The target is a DUF1330 domain-containing protein from Alphaproteobacteria.

Target sequence: MRRMMAEFVDPARDALAAFRELPDDRPIMMLNLIRYRPRAVYPAAHPLIGEEISGKDAYGRYRREAAAPFERAGGEQIWAGAPDLTVIGPRDENWDLAFIARYPTGAAFIAMLKDPDYQAAVVHRQAGVADSRLIRCGEPGR

Starting minibinder sequence: MSEEERIEKGFEVFKKAQREFAEKRGIKLPDDKTLKLIFLFRKDKYIDDLENGVDPDDILFYLFF

Computed backbone of the complex, before any changes:
Amino acid sequence: MRRMMAEFVDPARDALAAFRELPDDRPIMMLNLIRYRPRAVYPAAHPLIGEEISGKDAYGRYRREAAAPFERAGGEQIWAGAPDLTVIGPRDENWDLAFIARYPTGAAFIAMLKDPDYQAAVVHRQAGVADSRLIRCGEPGR
Amino acid sequence: MSEEERIEKGFEVFKKAQREFAEKRGIKLPDDKTLKLIFLFRKDKYIDDLENGVDPDDILFYLFF
Repeated sequence: MRRMMAEFVDPARDALAAFRELPDDRPIMMLNLIRYRPRAVYPAAHPLIGEEISGKDAYGRYRREAAAPFERAGGEQIWAGAPDLTVIGPRDENWDLAFIARYPTGAAFIAMLKDPDYQAAVVHRQAGVADSRLIRCGEPGR
Repeated sequence: MSEEERIEKGFEVFKKAQREFAEKRGIKLPDDKTLKLIFLFRKDKYIDDLENGVDPDDILFYLFF
């Protein structure tokens, strides 16, 4: 039986297309939930293939290498938490990191994704993350 | 067109799109070795989008994933 493994590491193409169609005239908050792989999995051609690197350490590499494109996009981590327990949800749902990143606009987030430094960094996220959620939030309705 | 030729042409289009993005924003472009590595992980997606007529700059948005 195939276990419920790493299903949501990368965004779906149609979700990215829908993201592009949402309003672009105001700040966005990107809500993140991250669960690390026990051991990082790099592509066969990557220089780190075969290295014994934890998923957490790979995610750390991603965060460090993505820092410059994140800053260029005007990104700011406005909240971070260390998840202790999923109080409502599947009984086996566990998260390792939770945070919220604010961007000035959706276009700024798109620019970060297009940034060649980000593109170079993202392989480490793909190697380190077993499962994740990335949810675009606006300001609460008035 | 051979597979090798398709890949080489795809990489040149990718590299041009990245250079244009980087120049517009004042970003130092990574060297060709790094750009090639980024491209090769995603070449099938990039080339497929190109052959379906997607703008090379728009493909940069979809490529990482």

All structures here are predicted, and every effect on binding is computed from the modelled interfaces rather than measured.

The first design changes binder Arg25 to Leu and Tyr62 to Gln, and predicted binding is essentially unchanged. On helix 1, Arg25 only grazes the target's Ala111, whereas the leucine rests against its Asp115. On helix 3, the glutamine gives up the tyrosine's contact with target Leu16 but keeps target Arg13 and adds a hydrogen bond to it. These trades may simply cancel, and the starting design remains the parent.

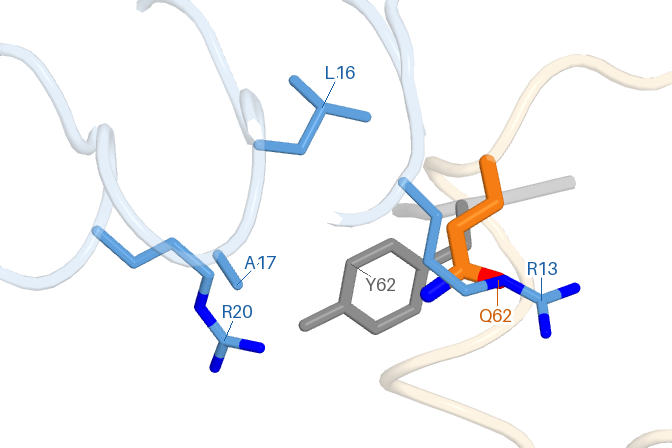
Tyr62 to Gln near target Arg13, Leu16 and Arg20, with the old side chain gray, the new one orange and target residues blue. These views use one predicted model apiece and draw its polar contacts as dashes; the discussion ignores those that don't recur across predictions.

Next come Phe14 to Ile, Phe21 to Leu, Pro30 to Ala and Arg42 to Lys, which together are predicted to impair binding severely. No reliable complex emerges, so only the parent's contacts can guide us. There Phe21 covers target Ala111 and Lys114 through Pro116, Pro30 also touches that proline, and Arg42 pairs with target Asp10. Trimming them all may remove too much support, and the changes are dropped.

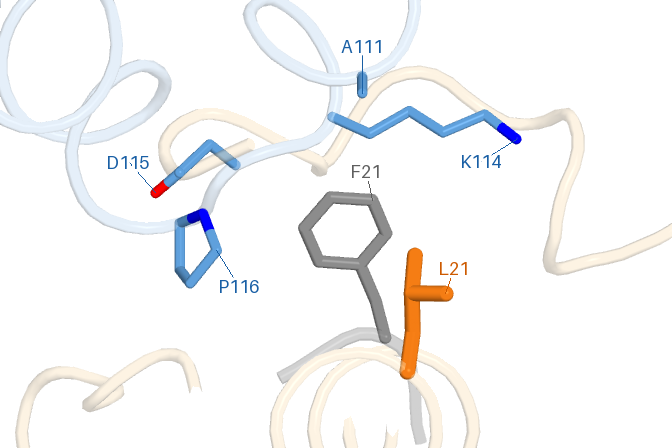
Phe21 to Leu, laid onto the parent's pose, beside target Ala111, Lys114, Asp115 and Pro116.

Combining Phe41 to Val, Asp49 to Glu, Phe61 to Ile and Phe64 to Ala gives a much better predicted binder. On helix 2, Val41 retains target Pro43 and His46, and Glu49 preserves the salt bridge to target Arg13. Ile61 still meets target Arg20, Ile110 and Lys114, while Ala64 sits against target Leu113 and Tyr118. The backbone hydrogen bond to target Gln126 passes from binder residue 64 to Phe65, and Leu60 gains one to target Gln119. Removing bulky rings may let the binder's C-terminal end settle better, though no change is isolated. This becomes the parent.

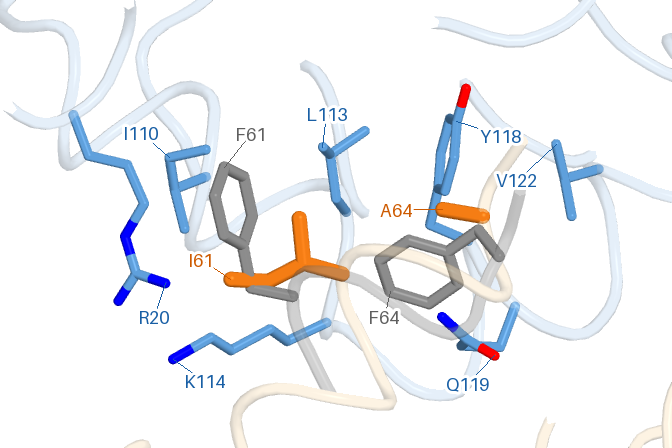
Phe61 to Ile and Phe64 to Ala among target Arg20, Ile110, Leu113, Lys114 and Tyr118.

With Arg25 to Asn and Tyr62 to Ala, the predicted effect is positive. Asn25 makes no lasting contact, and Ala62 only brushes target Leu16, so the tyrosine's packing appears dispensable. The gains lie elsewhere: Arg42 moves its hydrogen bond from target Gln126 to Gln119, and Leu60 now packs against that same Gln119. A small adjustment in fit could be responsible. Both changes are carried forward.

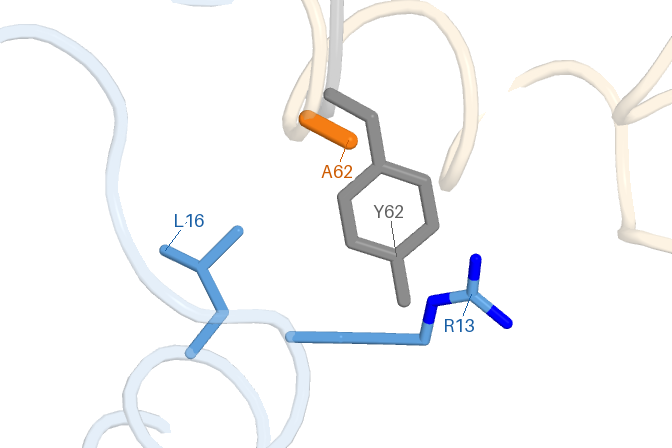
Tyr62 to Ala beside target Arg13 and Leu16.

Tyr46 to Phe, alone on helix 2, is predicted to improve binding. Neither ring holds a steady contact with the target, and the only other difference is that Leu60 leaves target Lys114, so the contacts do not explain the result. Losing the hydroxyl might affect the binder's own packing. This design is the new parent.

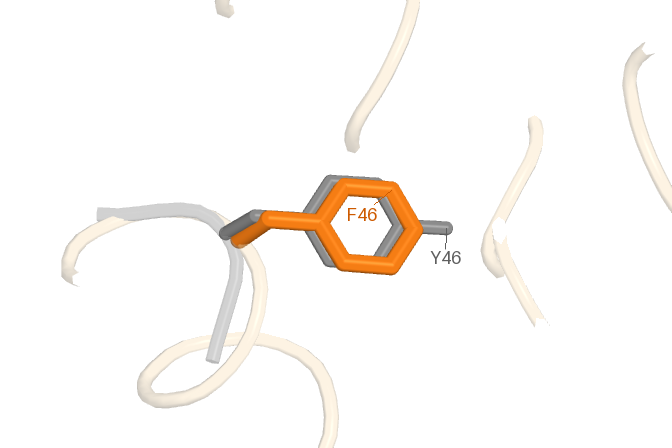
Tyr46 to Phe, with no target residue close enough to be drawn.

A design with Ile27 to Gly, Leu37 to Phe, Leu60 to Phe and Ala64 to Met is expected to be a far weaker binder. It has no trustworthy docked position. In the parent, Ile27 touches target Arg72, Leu37 meets target His46 and Pro47, Leu60 lies on target Gln119, and Ala64 fits against target Leu113 and Tyr118. Crowding by the larger side chains is plausible, as is a loop loosened by glycine. The parent stands.

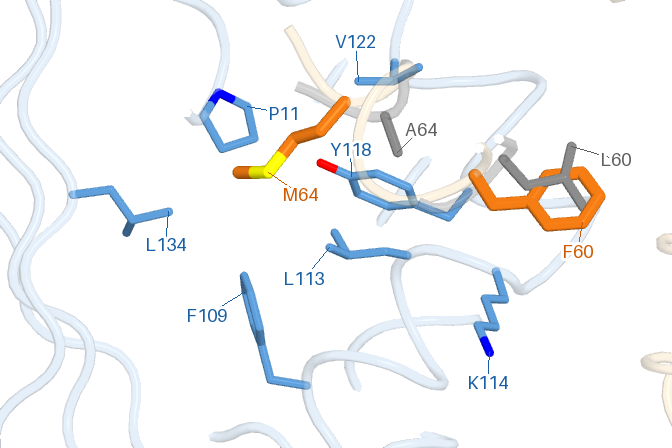
Ala64 to Met and Leu60 to Phe near target Leu113, Lys114, Tyr118 and Val122.

Changing Ala22 to Leu, Leu37 to Asp, Leu60 to Ala and Phe65 to Asn also has a strongly negative predicted effect. Again the model cannot place the binder with confidence. The parent's terminal Phe65 occupies a hydrophobic patch formed by target Pro11, Leu16, Phe109, Leu113 and Leu134, which a small polar amide would suit poorly. Nonpolar packing from Leu37 and Leu60 is probably sacrificed too. None of this is kept.

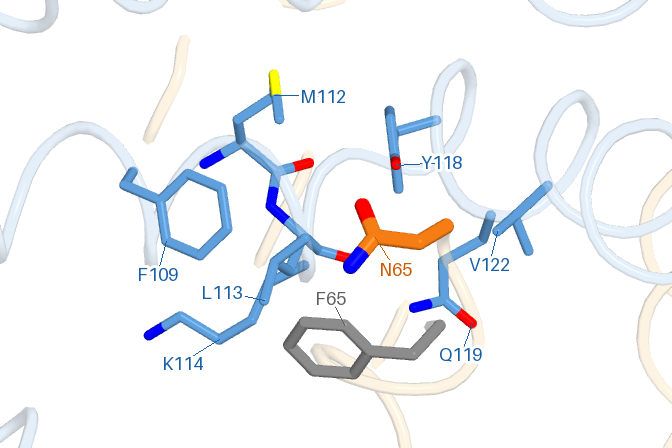
Phe65 to Asn, laid onto the parent's pose, near target Phe109, Leu113, Tyr118 and Val122.

Asp57 to Tyr, on helix 3, leaves predicted binding about where it was. The aspartate both packs against target Lys114 and forms a salt bridge with it. Tyrosine keeps only the packing, while Ile61 picks up target Leu16. The charge pair seems replaceable, perhaps because a ring can lie along the lysine's hydrocarbon stem. The parent keeps Asp57.

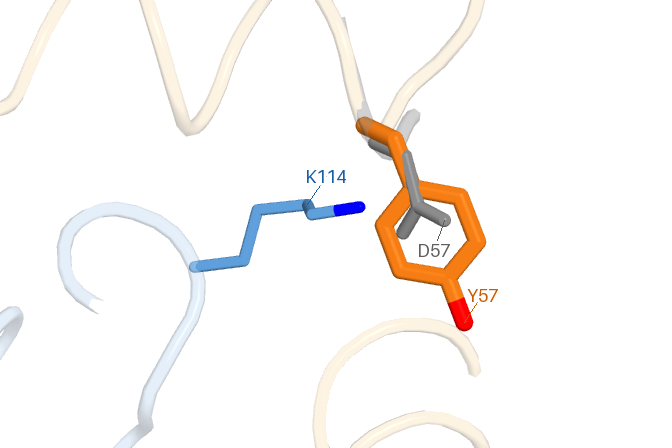
Asp57 to Tyr beside target Lys114.

Ala22 to Gly, Asp57 to Trp, Leu60 to Phe and Ile61 to Lys make a much poorer predicted binder. With no dependable complex, any explanation is tentative. Ile61 normally packs on target Ile110 and Lys114, so a lysine would put positive charge beside a hydrophobic residue and another lysine, just as Asp57's countercharge disappears. Glycine may also destabilize helix 1. The design is set aside.

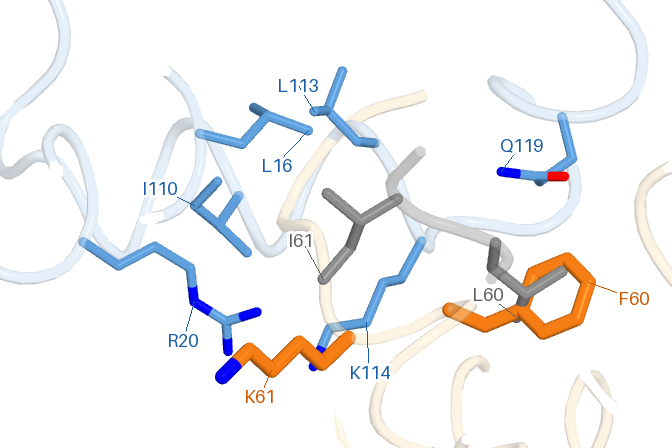
Ile61 to Lys and Leu60 to Phe, laid onto the parent's pose, near target Ile110, Leu113, Lys114 and Gln119.

The set Phe14 to Val, Leu40 to Ile, Ile61 to Thr and Leu63 to Ile is predicted to impair binding greatly. Binder positions 14 and 40 have little contact before or after. Thr61 keeps target Lys114 but loses Ile110, and Ile63 packs on target Gln119 in place of the leucine's backbone hydrogen bond to Gln126. Binder Gln18 also lets go of target Lys114 and Pro116. A smaller, more polar residue 61 may contribute, as may altered packing within the binder. The parent is retained.

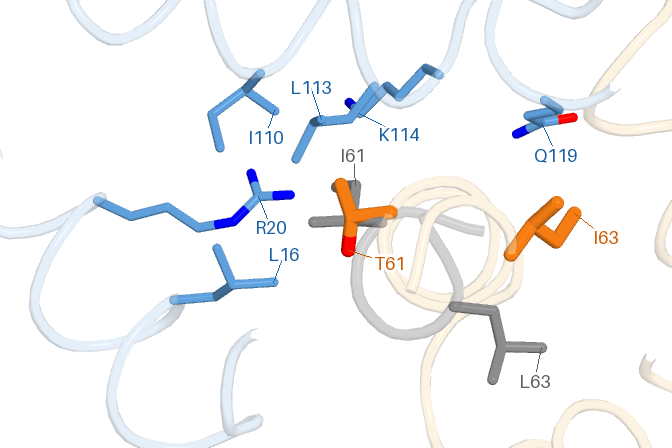
Ile61 to Thr and Leu63 to Ile near target Ile110, Leu113, Lys114 and Gln119.

For Gln18 to Ser, Phe21 to Ala, Val41 to Gly and Leu63 to Phe, the predicted effect is sharply negative. Ser18 no longer hydrogen bonds to the backbone of target Lys114, and Ala21 touches only that lysine, leaving most of the ring's footprint bare. Gly41 all but abandons target Pro43 and His46, while Phe63 preserves the backbone bond to target Gln126. The likely cost is thinner packing from helices 1 and 2, and these changes go no further.

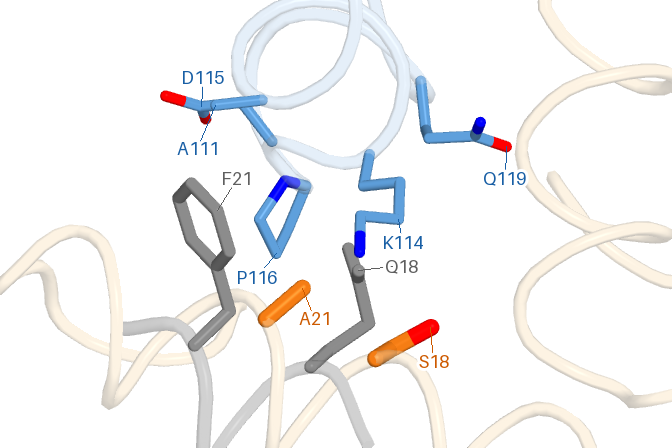
Phe21 to Ala and Gln18 to Ser beside target Ala111, Lys114, Asp115 and Pro116.

With Phe21 to Leu, Ile27 to Pro, Asp58 to Tyr and Phe65 to Asp, the design is expected to be a much weaker binder. The binder shifts on the target. Leu21 reaches only target Lys114, Pro27 moves to target Asp115 and Pro116, and Tyr58 trades a salt bridge with target Arg20 for packing on it and Leu16. Asp65 makes no stable contact, consistent with the cost of burying a carboxylate in a hydrophobic patch. The parent stays.

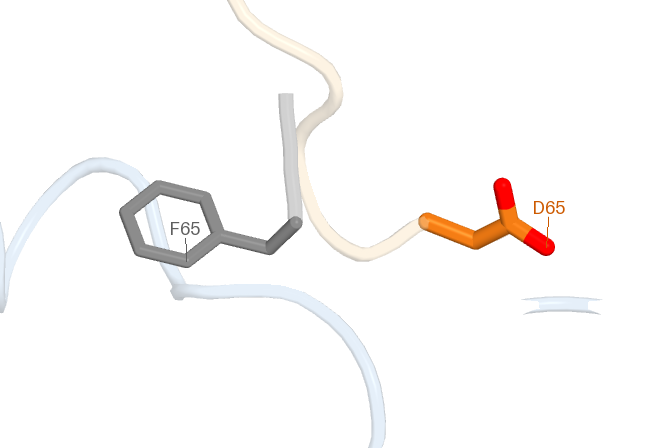
Phe65 to Asp, with the parent laid onto the new pose and no target residue close enough to be drawn.

Phe65 to Thr by itself yields a far poorer predicted binder. Threonine holds on to target Pro11 but loses Leu16, Phe109, Leu113 and Leu134, along with the backbone hydrogen bond to Gln126. Because nothing else is changed, this is good evidence that the ring anchors the binder's C-terminus, and Phe65 stays.

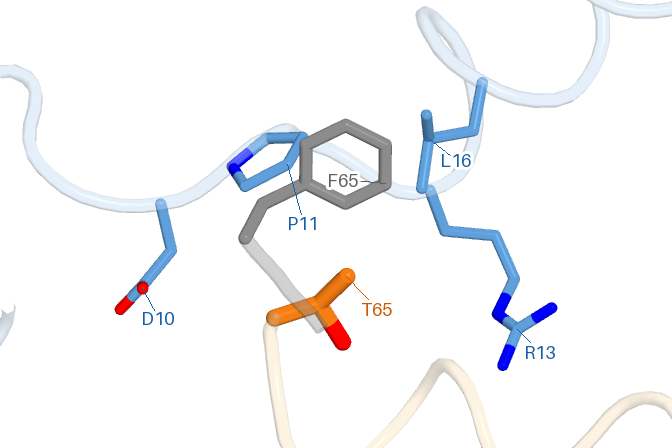
Phe65 to Thr near target Asp10, Pro11, Arg13 and Leu16.

Pro30 to Gly, Arg42 to Met, Ala62 to Phe and Phe65 to Ile are together predicted to impair binding heavily. Gly30 loses target Pro116, and Met42 gives up the hydrogen bond to target Gln119. Phe62 adds packing on target Ala12 and Arg13, but Ile65 reaches only Leu113 of the target's patch. Hydrophobicity without the ring's size and shape may be insufficient there, although the other losses confound the comparison. The changes are discarded.

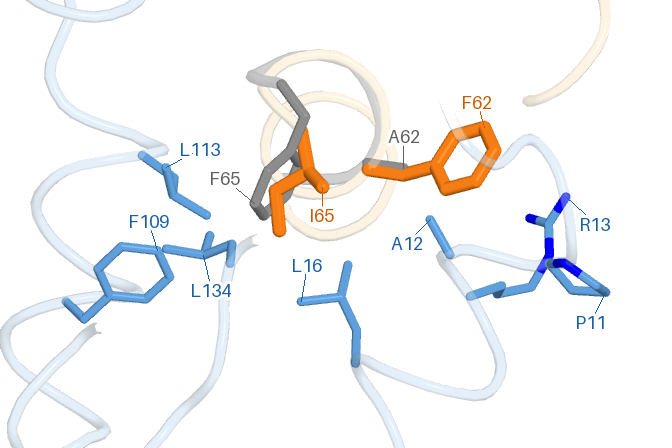
Phe65 to Ile and Ala62 to Phe near target Ala12, Arg13, Leu16, Phe109 and Leu113.

The pair Phe21 to Met and Arg42 to Ile has a large negative predicted effect. Methionine touches the same target residues as the ring, whereas Ile42 loses the hydrogen bond to target Gln119. Binder Gln18 also loses its bond to the target's Lys114 backbone. The missing arginine is a reasonable suspect, but a flexible methionine could pack less well despite having the same neighbors. Neither change is adopted.

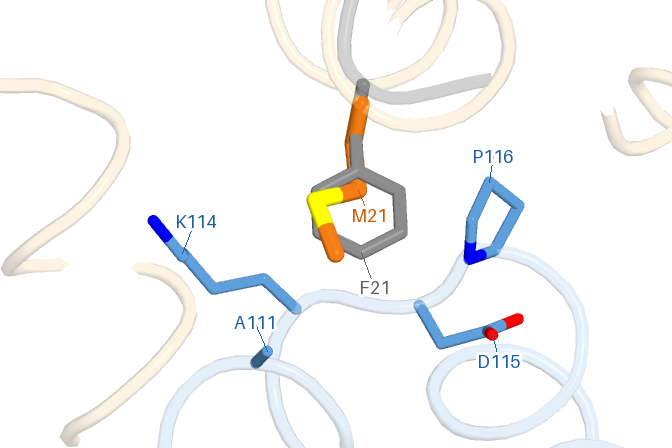
Phe21 to Met against target Ala111, Lys114, Asp115 and Pro116.

After the single change Leu60 to Glu, the design is expected to be a far weaker binder. Glutamate keeps both the packing and the backbone hydrogen bond with target Gln119, though Gln18 loses its bond to target Lys114. The contacts hardly account for so large a drop. I suspect a penalty for partly burying a charge where leucine sat. The parent is unchanged.

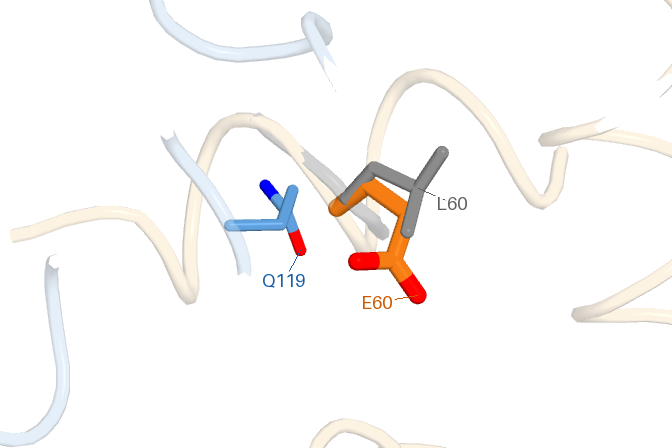
Leu60 to Glu beside target Gln119.

Leu29 to Ala with Leu60 to Met is predicted to impair binding. In the loop after helix 1, the alanine no longer reaches target Pro116. Met60 keeps the backbone hydrogen bond to target Gln119 but not the packing. Either loss could matter, and the pair is not kept.

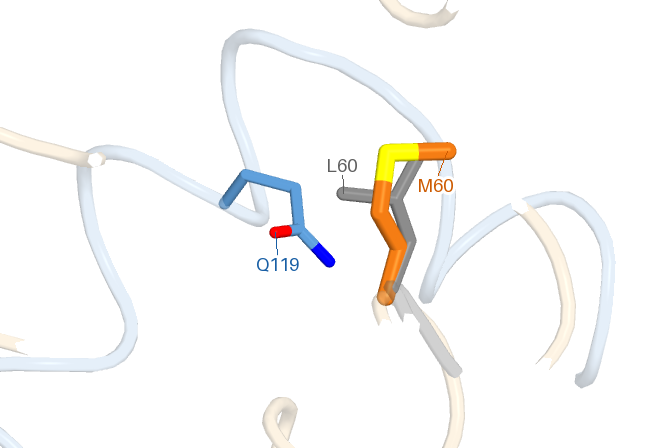
Leu60 to Met, from the design that also carries Leu29 to Ala, beside target Gln119.

Leu60 to Met on its own makes no appreciable difference to predicted binding. Here methionine both packs on target Gln119 and keeps the backbone bond, so a similarly sized nonpolar residue seems acceptable where glutamate is not. This points to Leu29 to Ala as the likelier cause of the preceding loss. The parent keeps its leucine.

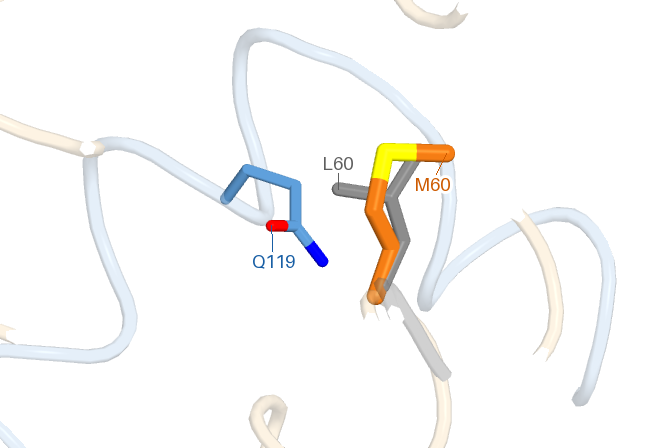
Leu60 to Met as a single change, beside target Gln119.

The best design overall is the one completed by Tyr46 to Phe, a far better predicted binder than the start, with a confidently modelled interface. It also carries Arg25 to Asn, Phe41 to Val, Asp49 to Glu, Phe61 to Ile, Tyr62 to Ala and Phe64 to Ala.

Final sequence: MSEEERIEKGFEVFKKAQREFAEKNGIKLPDDKTLKLIFLVRKDKFIDELENGVDPDDILIALAF

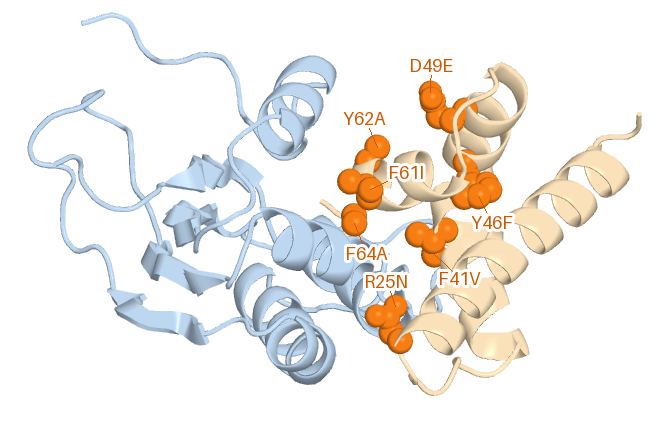
The final complex, with the target pale blue, the binder pale orange and side chains that differ from the start as orange spheres.

Most clearly, the predictions favor a large aromatic residue at binder position 65, filling the target's patch around Leu16, Phe109, Leu113 and Leu134. They also favor leucine or methionine at 60, against target Gln119. On the evidence of combined changes, they prefer compact nonpolar neighbors, Ile61, Ala62 and Ala64, along a stretch whose backbone hydrogen bonds to target Gln119 and Gln126.

Around target Lys114 to Pro116, the favored arrangement is Phe21's broad ring, Gln18's hydrogen bond and nonpolar cover from Leu29 and Pro30. Helix 2 supplies Leu37 and Val41 near target His46, with Arg42 as a donor to target Gln119, though none of these is tested alone. Position 57 accepts aspartate or tyrosine, and phenylalanine is favored at 46 without touching the target. The predictions argue against a small or polar residue at 65, a negative charge at 60 and, less certainly, a polar residue at 61 or shorter side chains around the target's Pro116.